# Editing an antibody Fv against a sigma-70 region 4 domain protein

The target is an RNA polymerase sigma factor 70 region 4 type 2 domain-containing protein from *Sphingobium baderi*.

Target sequence: MKSPVMSLPEDEDWDALFDLPHLTQRAYYLHRRNRLTVEQAAQRLGITREQADSYIRIAHRHVVAPYVN

Starting Fv: VH: EVQLVESGGGLVQPGKSLKLSCEASGFTFSSYMMHWVRQAPGRGLESVAYIYSDGSVSKYADAVKGRFTVSRDNAKNLLFLQMNILKSEDTAMYYCARSNVGLDYWGQGTMVTVSS VL: DIQMTQSPSSLPASLGDRVTINCQASQDIGRFVNWYQQKPGKAPKLLIYYGKPANDGVPSRFSGSGSGRDSSFTISSLESEDIGSYYCQQDLEVPLTFGPGTKLEIK

Folding the sequences together gives this model.
């Protein structure tokens, strides 16, 4: 049985991310790839912290979803 | 189809004010962030200001901060740029542009010349 | 703000040439780069966003790529209607910032 790869700084499927709305993609890239806090990412995007947090959670779920066996 | 038409440009003296307008049609204006981009004669493109789809947040390039104000009237499909304390370096073609994936639609621009 | 540089600033080329324009960001922007064409006397036109054509009308000879801080725009075989100025723009964060431009001219 192969162990799934669950942690993805280098292994994240960035192509999967690019199926999401563009602002969600940008938020996740800033937070996850460029290591900004949620507040910093929100400021860089010109959106609220709550919006950025929501987008980052959606993107994270999409990138690390959907499958554990 | 999607159209953006700028107006309000002209020749003005330094220190004076001018208000630009952009009339949008062919899309749901209130759903899109809008930008003002300028281009000095023979020069490149420079972002000036942007405003959220609902008008709640506006941001400005450092060169115009405190002098320019962007606003929008979503009921009338209008975007505005109030330019105060104009300087010769503000001389440029001013475009309004719709933000979606990049700036996917641009107006034809309105020319602002600041000269004595 | 993310600063964008662009090279070359002026590019004389012959019809049929493969043309490449490079853009570099002050920080990692990944694929979040757009390319605009501006013909003399006209507004800029979006050609490429995130390495994809902006619409079905964009000729297949135009392409773009980007990763990390580096991106490029290529015309596989230059045609006379491709003359004009080309701008890269980062689309990762506001303010959306442009490169200084490349003027593409016939030799």
């Amino acid at each position: 049985m192969k162990s799934p790869v669950m942690s993805l700084p280098e292994d994240e499927d960035w192509d999967a991310l690019f199926d999401l709305p563009h602002l969600t993609q940008r938020a996740y890239y800033l937070h996850r790839r460029n290591r900004l806090t949620v507040e910093q990412a929100a400021q860089r995007l010109g959106i609220t912290r709550e919006q950025a947090d929501s987008y980052i959670r959606i993107a994270h779920r999409h990138v690390v979803a959907p499958y554990v066996n | 189809e999607v159209q953006l038409v700028e107006s309000g440009g002209g020749l003005v003296q330094p220190g004076k004010s001018l208000k630009l307008s952009c009339e949008a049609s062919g899309f749901t204006f209130s759903s899109y962030m809008m930008h003002w981009v300028r281009q000095a004669p023979g020069r490149g493109l420079e972002s000036v200001a942007y405003i959220y789809s609902d008008g709640s947040v506006s941001k400005y390039a450092d060169a115009v901060k405190g002098r320019f104000t962007v606003s929008r009237d979503n009921a009338k499909n209008l975007l505005f740029l109030q330019m105060n304390i104009l300087k010769s370096e503000d001389t440029a073609m001013y475009y309004c542009a719709r933000s979606n994936v990049g700036l996917d639609y641009w107006g034809q621009g309105t020319m602002v010349t600041v000269s004595s | 703000d993310i600063q964008m540089t662009q090279s070359p600033s002026s590019l004389p080329a012959s019809l049929g040439d493969r043309v490449t324009i490079n853009c570099q960001a002050s920080q990692d922007i990944g694929r979040f780069v757009n390319w605009y064409q501006q013909k003399p006397g006209k507004a800029p036109k979006l050609l490429i966003y995130y390495g994809k054509p902006a619409n079905d009308g964009v000729p297949s000879r135009f392409s773009g790529s980007g990763s990390g801080r580096d991106s490029s725009f290529t015309i596989s075989s230059l045609e006379s209607e491709d003359i004009g100025s080309y701008y890269c723009q980062q689309d990762l964060e506001v303010p959306l910032t442009f490169g200084p431009g490349t003027k593409l001219e016939i030799k």

The site spans a helical stretch of the target, including His22, Gln25, Arg26 and Tyr29, and a second patch from Arg44 into the loop at Gly46 and Ile47. Initially the light chain makes most of the helical contacts, while the heavy chain reaches His22 and the loop.

Numbering is sequential along each chain, not by an antibody scheme. Each variant is compared with the parent, the best design so far. All structures and effects here come from structure prediction, with no binding measured.

## Heavy-chain Met33→Ala, light-chain Arg31→His

This pair gives a large predicted gain. Light-chain His31 keeps arginine's packing against target Phe18 and adds a hydrogen bond to Gln25, as suits a ring that is both aromatic and polar. Heavy-chain residue 33 has no steady contact before or after, but heavy-chain Tyr50 replaces Tyr52 in bonding to the target's Gly46 backbone. Either edit could be responsible, and both carry forward.

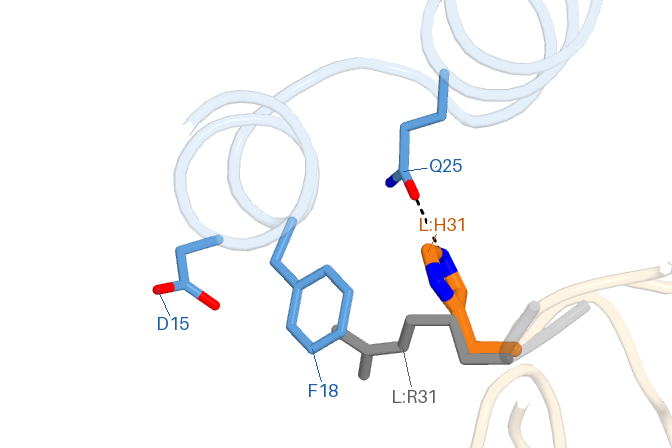
Light-chain Arg31→His beside target Asp15, Phe18 and Gln25, with the old side chain gray, the new orange and target residues blue. Throughout, dashed lines are the polar contacts of just the one model drawn; the description keeps to bonds found in a majority of the models.

## Light-chain Leu92→Tyr and Leu96→Glu

The variant ranks far lower. In the parent, light-chain Leu92 nestles against target Arg26, Tyr29 and Leu30, while light-chain Leu96 grazes Arg26. No reliable pose emerges, so crowding by the larger tyrosine is only a possibility.

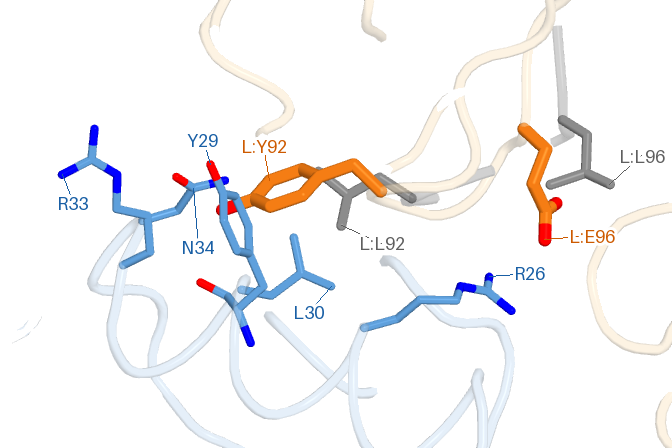
Light-chain Leu92→Tyr and Leu96→Glu, overlaid on the parent's pose near target Arg26, Tyr29 and Leu30.

## Heavy-chain Val101→Glu, light-chain Leu92→Lys

The calculation strongly disfavors these edits and cannot place the antibody confidently. Both put charge where a hydrophobic side chain packed: heavy-chain Val101 against target His22, and light-chain Leu92 against the target helix. Stripping water from those charges may be costly.

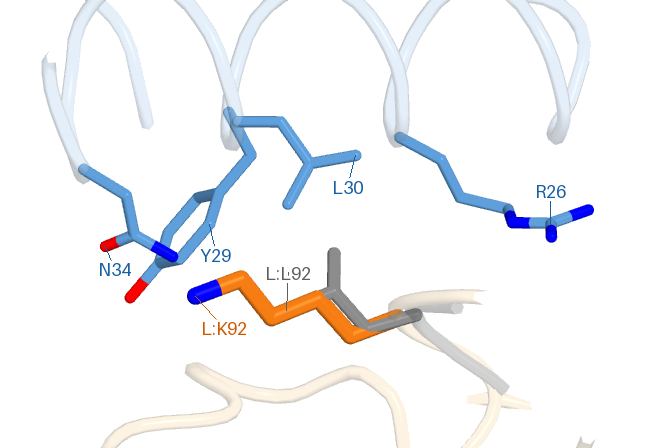
Light-chain Leu92→Lys, overlaid on the parent's pose near target Arg26, Tyr29 and Leu30.

## Heavy-chain Tyr52→Asp and Gly102→Arg

This variant underperforms in silico. Heavy-chain Tyr52 lies against target Ile47 and Gln51, whereas the short, charged aspartate only brushes Gly46. Heavy-chain Arg102 hardly reaches target His22, apparently too little to repay the lost packing.

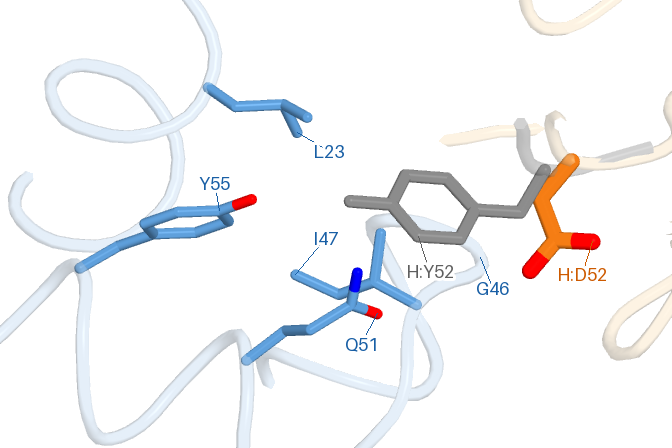
Heavy-chain Tyr52→Asp with target Gly46, Ile47 and Gln51.

## Heavy-chain Tyr50→Leu, light-chain Leu92→Ile

The result is a large predicted loss, with no dependable pose. Heavy-chain Tyr50 covers target Gly46 and hydrogen-bonds to its backbone, a bond leucine's side chain cannot make. Isoleucine branches closer to the backbone than light-chain Leu92 and may fit the target helix less well.

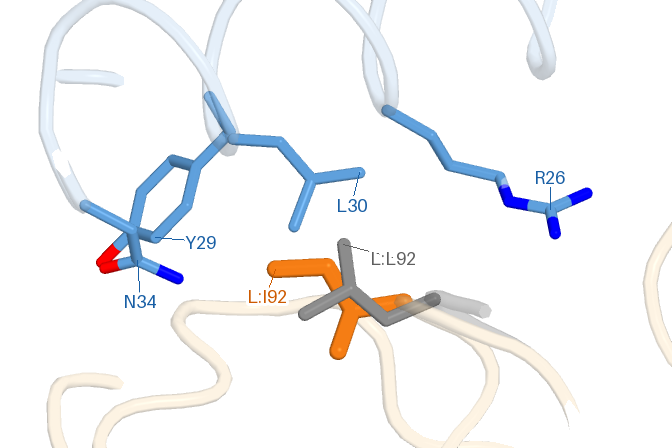
Light-chain Leu92→Ile beside target Arg26, Tyr29 and Leu30.

## Light-chain Gln27→Asn and Leu96→Phe

These edits rank higher, and the variant becomes the parent. Light-chain Phe96 packs against target Arg26, which leucine only grazed, plausibly because aromatic rings pair well with arginine. Light-chain Asn27 gives up a marginal contact with target Arg44. Elsewhere, light-chain Asp28 gains a backbone hydrogen bond to target Asn34, and light-chain Lys52 meets target Phe18, so the credit cannot be assigned to one edit.

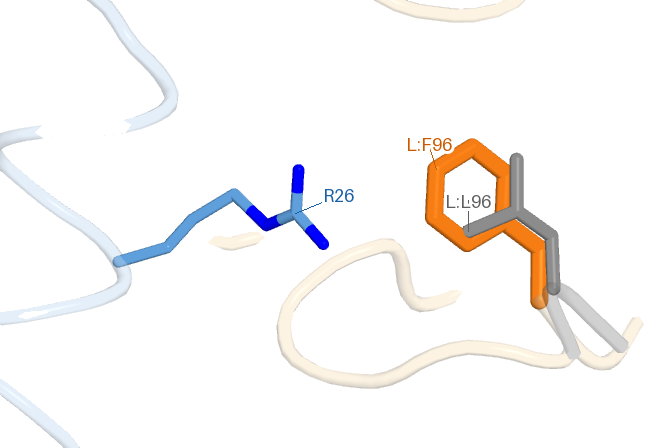
Light-chain Leu96→Phe next to target Arg26.

## Heavy-chain Tyr50→Leu, light-chain Ile29→Leu

The pair underperforms badly in silico, leaving the pose uncertain. Light-chain Ile29 had only skimmed target Tyr29. Suspicion therefore falls on again losing heavy-chain Tyr50's bond to target Gly46, though the light-chain edit could also reshape its own loop.

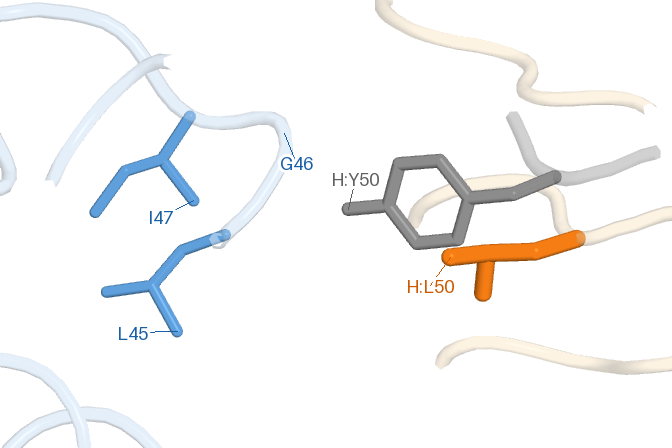
Heavy-chain Tyr50→Leu with target Leu45, Gly46 and Ile47.

## Light-chain Asp28→Glu and Phe32→Tyr

Together these rank far below the parent. Light-chain Tyr32 retains the ring's packing and adds a hydrogen bond to target Gln25. Light-chain Glu28 still bonds to target Tyr29, but loses its packing there, the salt bridge to Arg33 and the backbone bond to Asn34. One extra methylene may be enough to misalign this network.

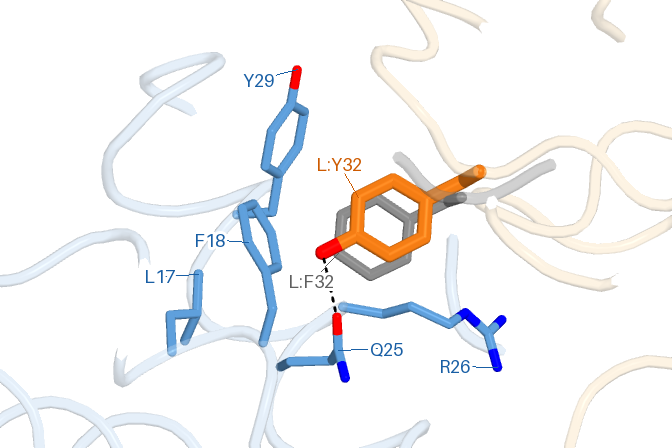
Light-chain Phe32→Tyr among target Gln25, Arg26 and Tyr29.

## Heavy-chain Gly102→Ile, light-chain Asp91→Tyr

A large predicted loss follows. Light-chain Tyr91 keeps the backbone bond to target Arg26 and adds contacts with His22 and Arg26, while heavy-chain Ile102 finds no steady partner. However, light-chain His31 loses its hold on target Phe18 and Gln25. The added bulk may gain local contacts by displacing others.

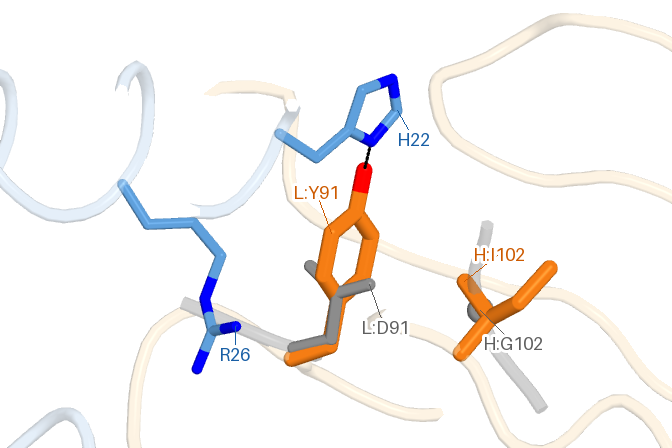
Light-chain Asp91→Tyr and heavy-chain Gly102→Ile near target His22 and Arg26.

## Heavy-chain Tyr52→Leu, light-chain Tyr49→Trp

The calculation favors this variant, and both edits are kept. Heavy-chain Leu52 preserves hydrophobic packing with target Ile47 but drops tyrosine's contacts with Gln51. In the framework, light-chain Trp49 only brushes target His22 and Gln25, where tyrosine packed against His22. These thinner contacts do not explain the gain.

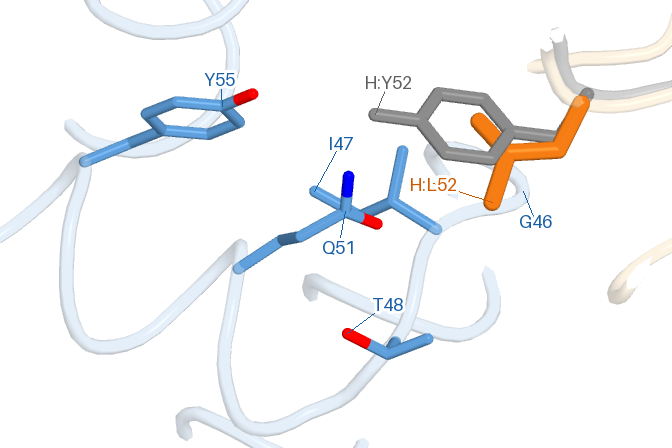
Heavy-chain Tyr52→Leu beside target Gly46, Ile47 and Gln51.

## Light-chain His31→Trp and Leu92→Tyr

This combination ranks much lower and yields no trustworthy pose. Light-chain His31 had engaged target Phe18 and Gln25, and light-chain Leu92 the target surface around Tyr29. Both replacements are larger and may overfill their sites.

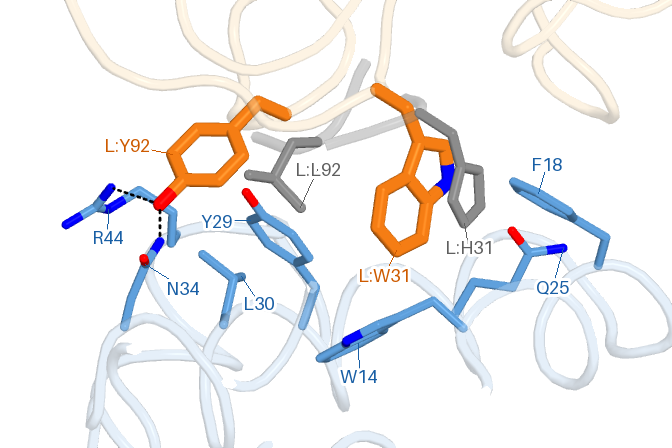
Light-chain His31→Trp and Leu92→Tyr with target Phe18, Gln25, Tyr29 and Leu30.

## Heavy-chain Tyr50→Arg and Leu52→Val

The predicted loss is large, and the new contacts are unresolved. The parent's two residues cover target Gly46 and Ile47. Flexible, charged arginine may substitute poorly for a flat ring against the backbone, and valine may fall short of Ile47.

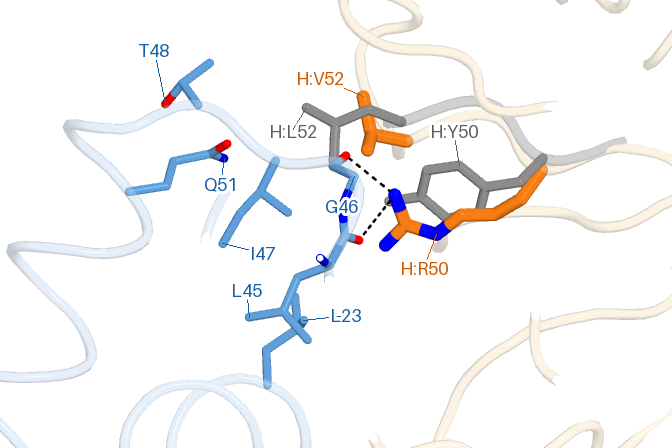
Heavy-chain Tyr50→Arg and Leu52→Val near target Leu45, Gly46 and Ile47.

## Heavy-chain Tyr50→Phe, light-chain Phe32→Tyr

These edits are heavily disfavored by the calculation, which settles on no clear pose. One removes the hydroxyl available to bond with the target's Gly46 backbone; the other adds a hydroxyl to the ring against target Gln25, Arg26 and Tyr29. Light-chain Tyr32 also appeared in an earlier loss, so either change could matter.

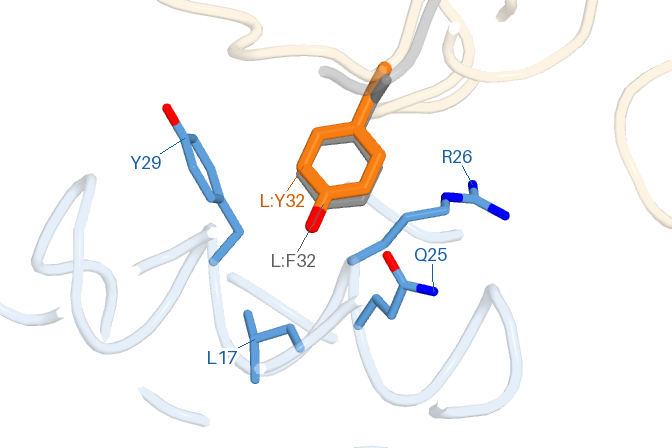
Light-chain Phe32→Tyr beside target Leu17, Gln25, Arg26 and Tyr29.

## Light-chain Phe32→Val and Phe96→Val

The variant falls far behind the parent in silico. Light-chain Val32 merely grazes target Arg26, where phenylalanine spanned Gln25, Arg26 and Tyr29. Light-chain Val96 loses an Arg26 contact that is already faint in this parent, and light-chain Leu92 loses its backbone bond to the same residue. Valine seems too small to support this surface.

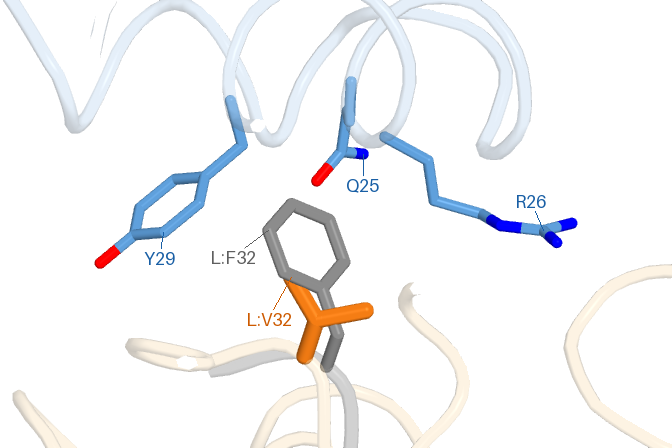
Light-chain Phe32→Val facing target Gln25, Arg26 and Tyr29.

## Heavy-chain Ser56→Asp and Lys59→Tyr

This pair ranks far lower, without a credible pose. Heavy-chain Ser56 scarcely meets target Thr48, but heavy-chain Lys59 bonds to both the side chain and backbone of target Gln43 and rests against Gly46. A rigid tyrosine probably cannot reproduce that arrangement, and the pair also makes this loop more negative.

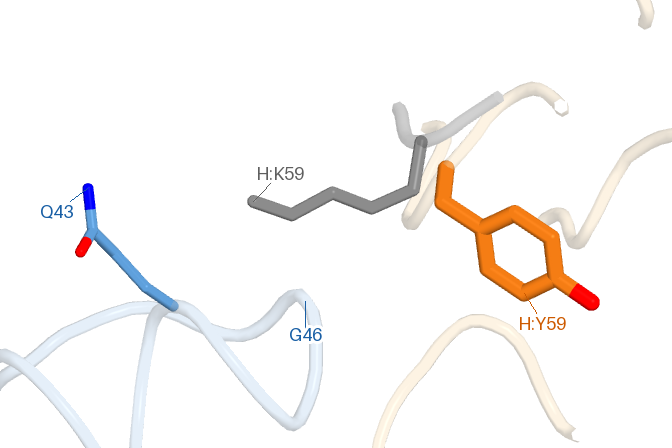
Heavy-chain Lys59→Tyr with target Gln43 and Gly46.

## Heavy-chain Leu52→Gly, light-chain Leu92→Ile

The edits bring a steep predicted loss. Heavy-chain Gly52 has no side chain to cover target Ile47, and heavy-chain Val57 loses that contact too. Light-chain Ile92 keeps the backbone bond to target Arg26 and the packing with Tyr29 and Leu30, but no longer packs against Arg26. Looser packing at either patch could account for the drop.

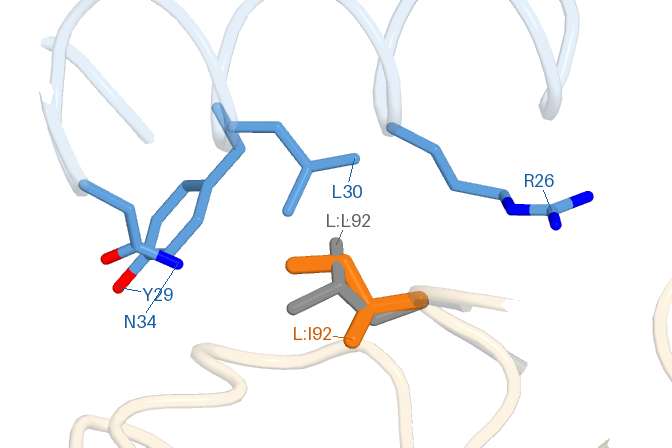
Light-chain Leu92→Ile near target Arg26, Tyr29, Leu30 and Asn34.

## The resulting design

The best design is the variant that introduces heavy-chain Tyr52→Leu and light-chain Tyr49→Trp. It inherits heavy-chain Met33→Ala and light-chain Gln27→Asn, Arg31→His and Leu96→Phe. It ranks far above the start, with a confidently predicted interface.

Final Fv: VH: EVQLVESGGGLVQPGKSLKLSCEASGFTFSSYAMHWVRQAPGRGLESVAYILSDGSVSKYADAVKGRFTVSRDNAKNLLFLQMNILKSEDTAMYYCARSNVGLDYWGQGTMVTVSS VL: DIQMTQSPSSLPASLGDRVTINCQASNDIGHFVNWYQQKPGKAPKLLIWYGKPANDGVPSRFSGSGSGRDSSFTISSLESEDIGSYYCQQDLEVPFTFGPGTKLEIK

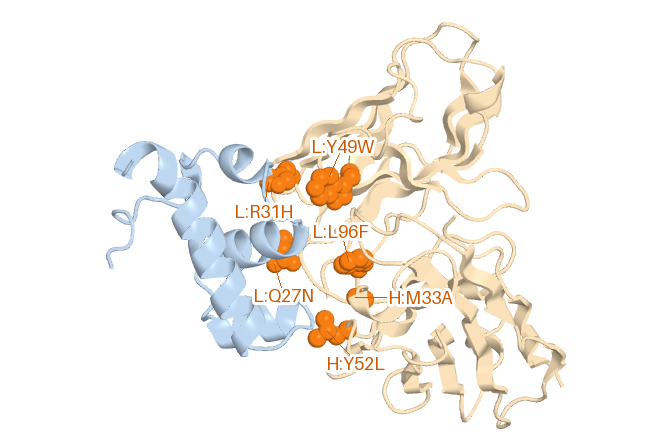
The final complex, with the target pale blue, the binder pale orange and side chains that differ from the start as orange spheres.

## What this target wants from a binder

Because every edit comes paired, preferences at single positions are inferences.

Along the target helix, the predictions favor closely sized side chains. Light-chain Phe32 and Leu92 supply an aromatic ring and an aliphatic partner for target Arg26 and Tyr29. Light-chain His31 offers a compact polar ring to target Phe18 and Gln25, and light-chain Asp28 a short acid to target Tyr29 and Arg33. Light-chain Glu93 and Val94, never varied, hold target Arg44 through a salt bridge and a backbone bond.

Around the target loop, the predictions favor a hydrogen-bonding ring, heavy-chain Tyr50, over target Gly46. They also favor a substantial hydrophobe, heavy-chain Leu52, against target Ile47, and a long hydrogen-bond donor, heavy-chain Lys59, reaching target Gln43.

The calculation disfavors variants that add charge, bulk or earlier branching at light-chain 92, shrink or hydroxylate light-chain Phe32, replace heavy-chain Tyr50, or put a small or acidic residue at heavy-chain 52. Even conservative swaps deserve caution at these positions, and a new contact should be weighed against those it displaces.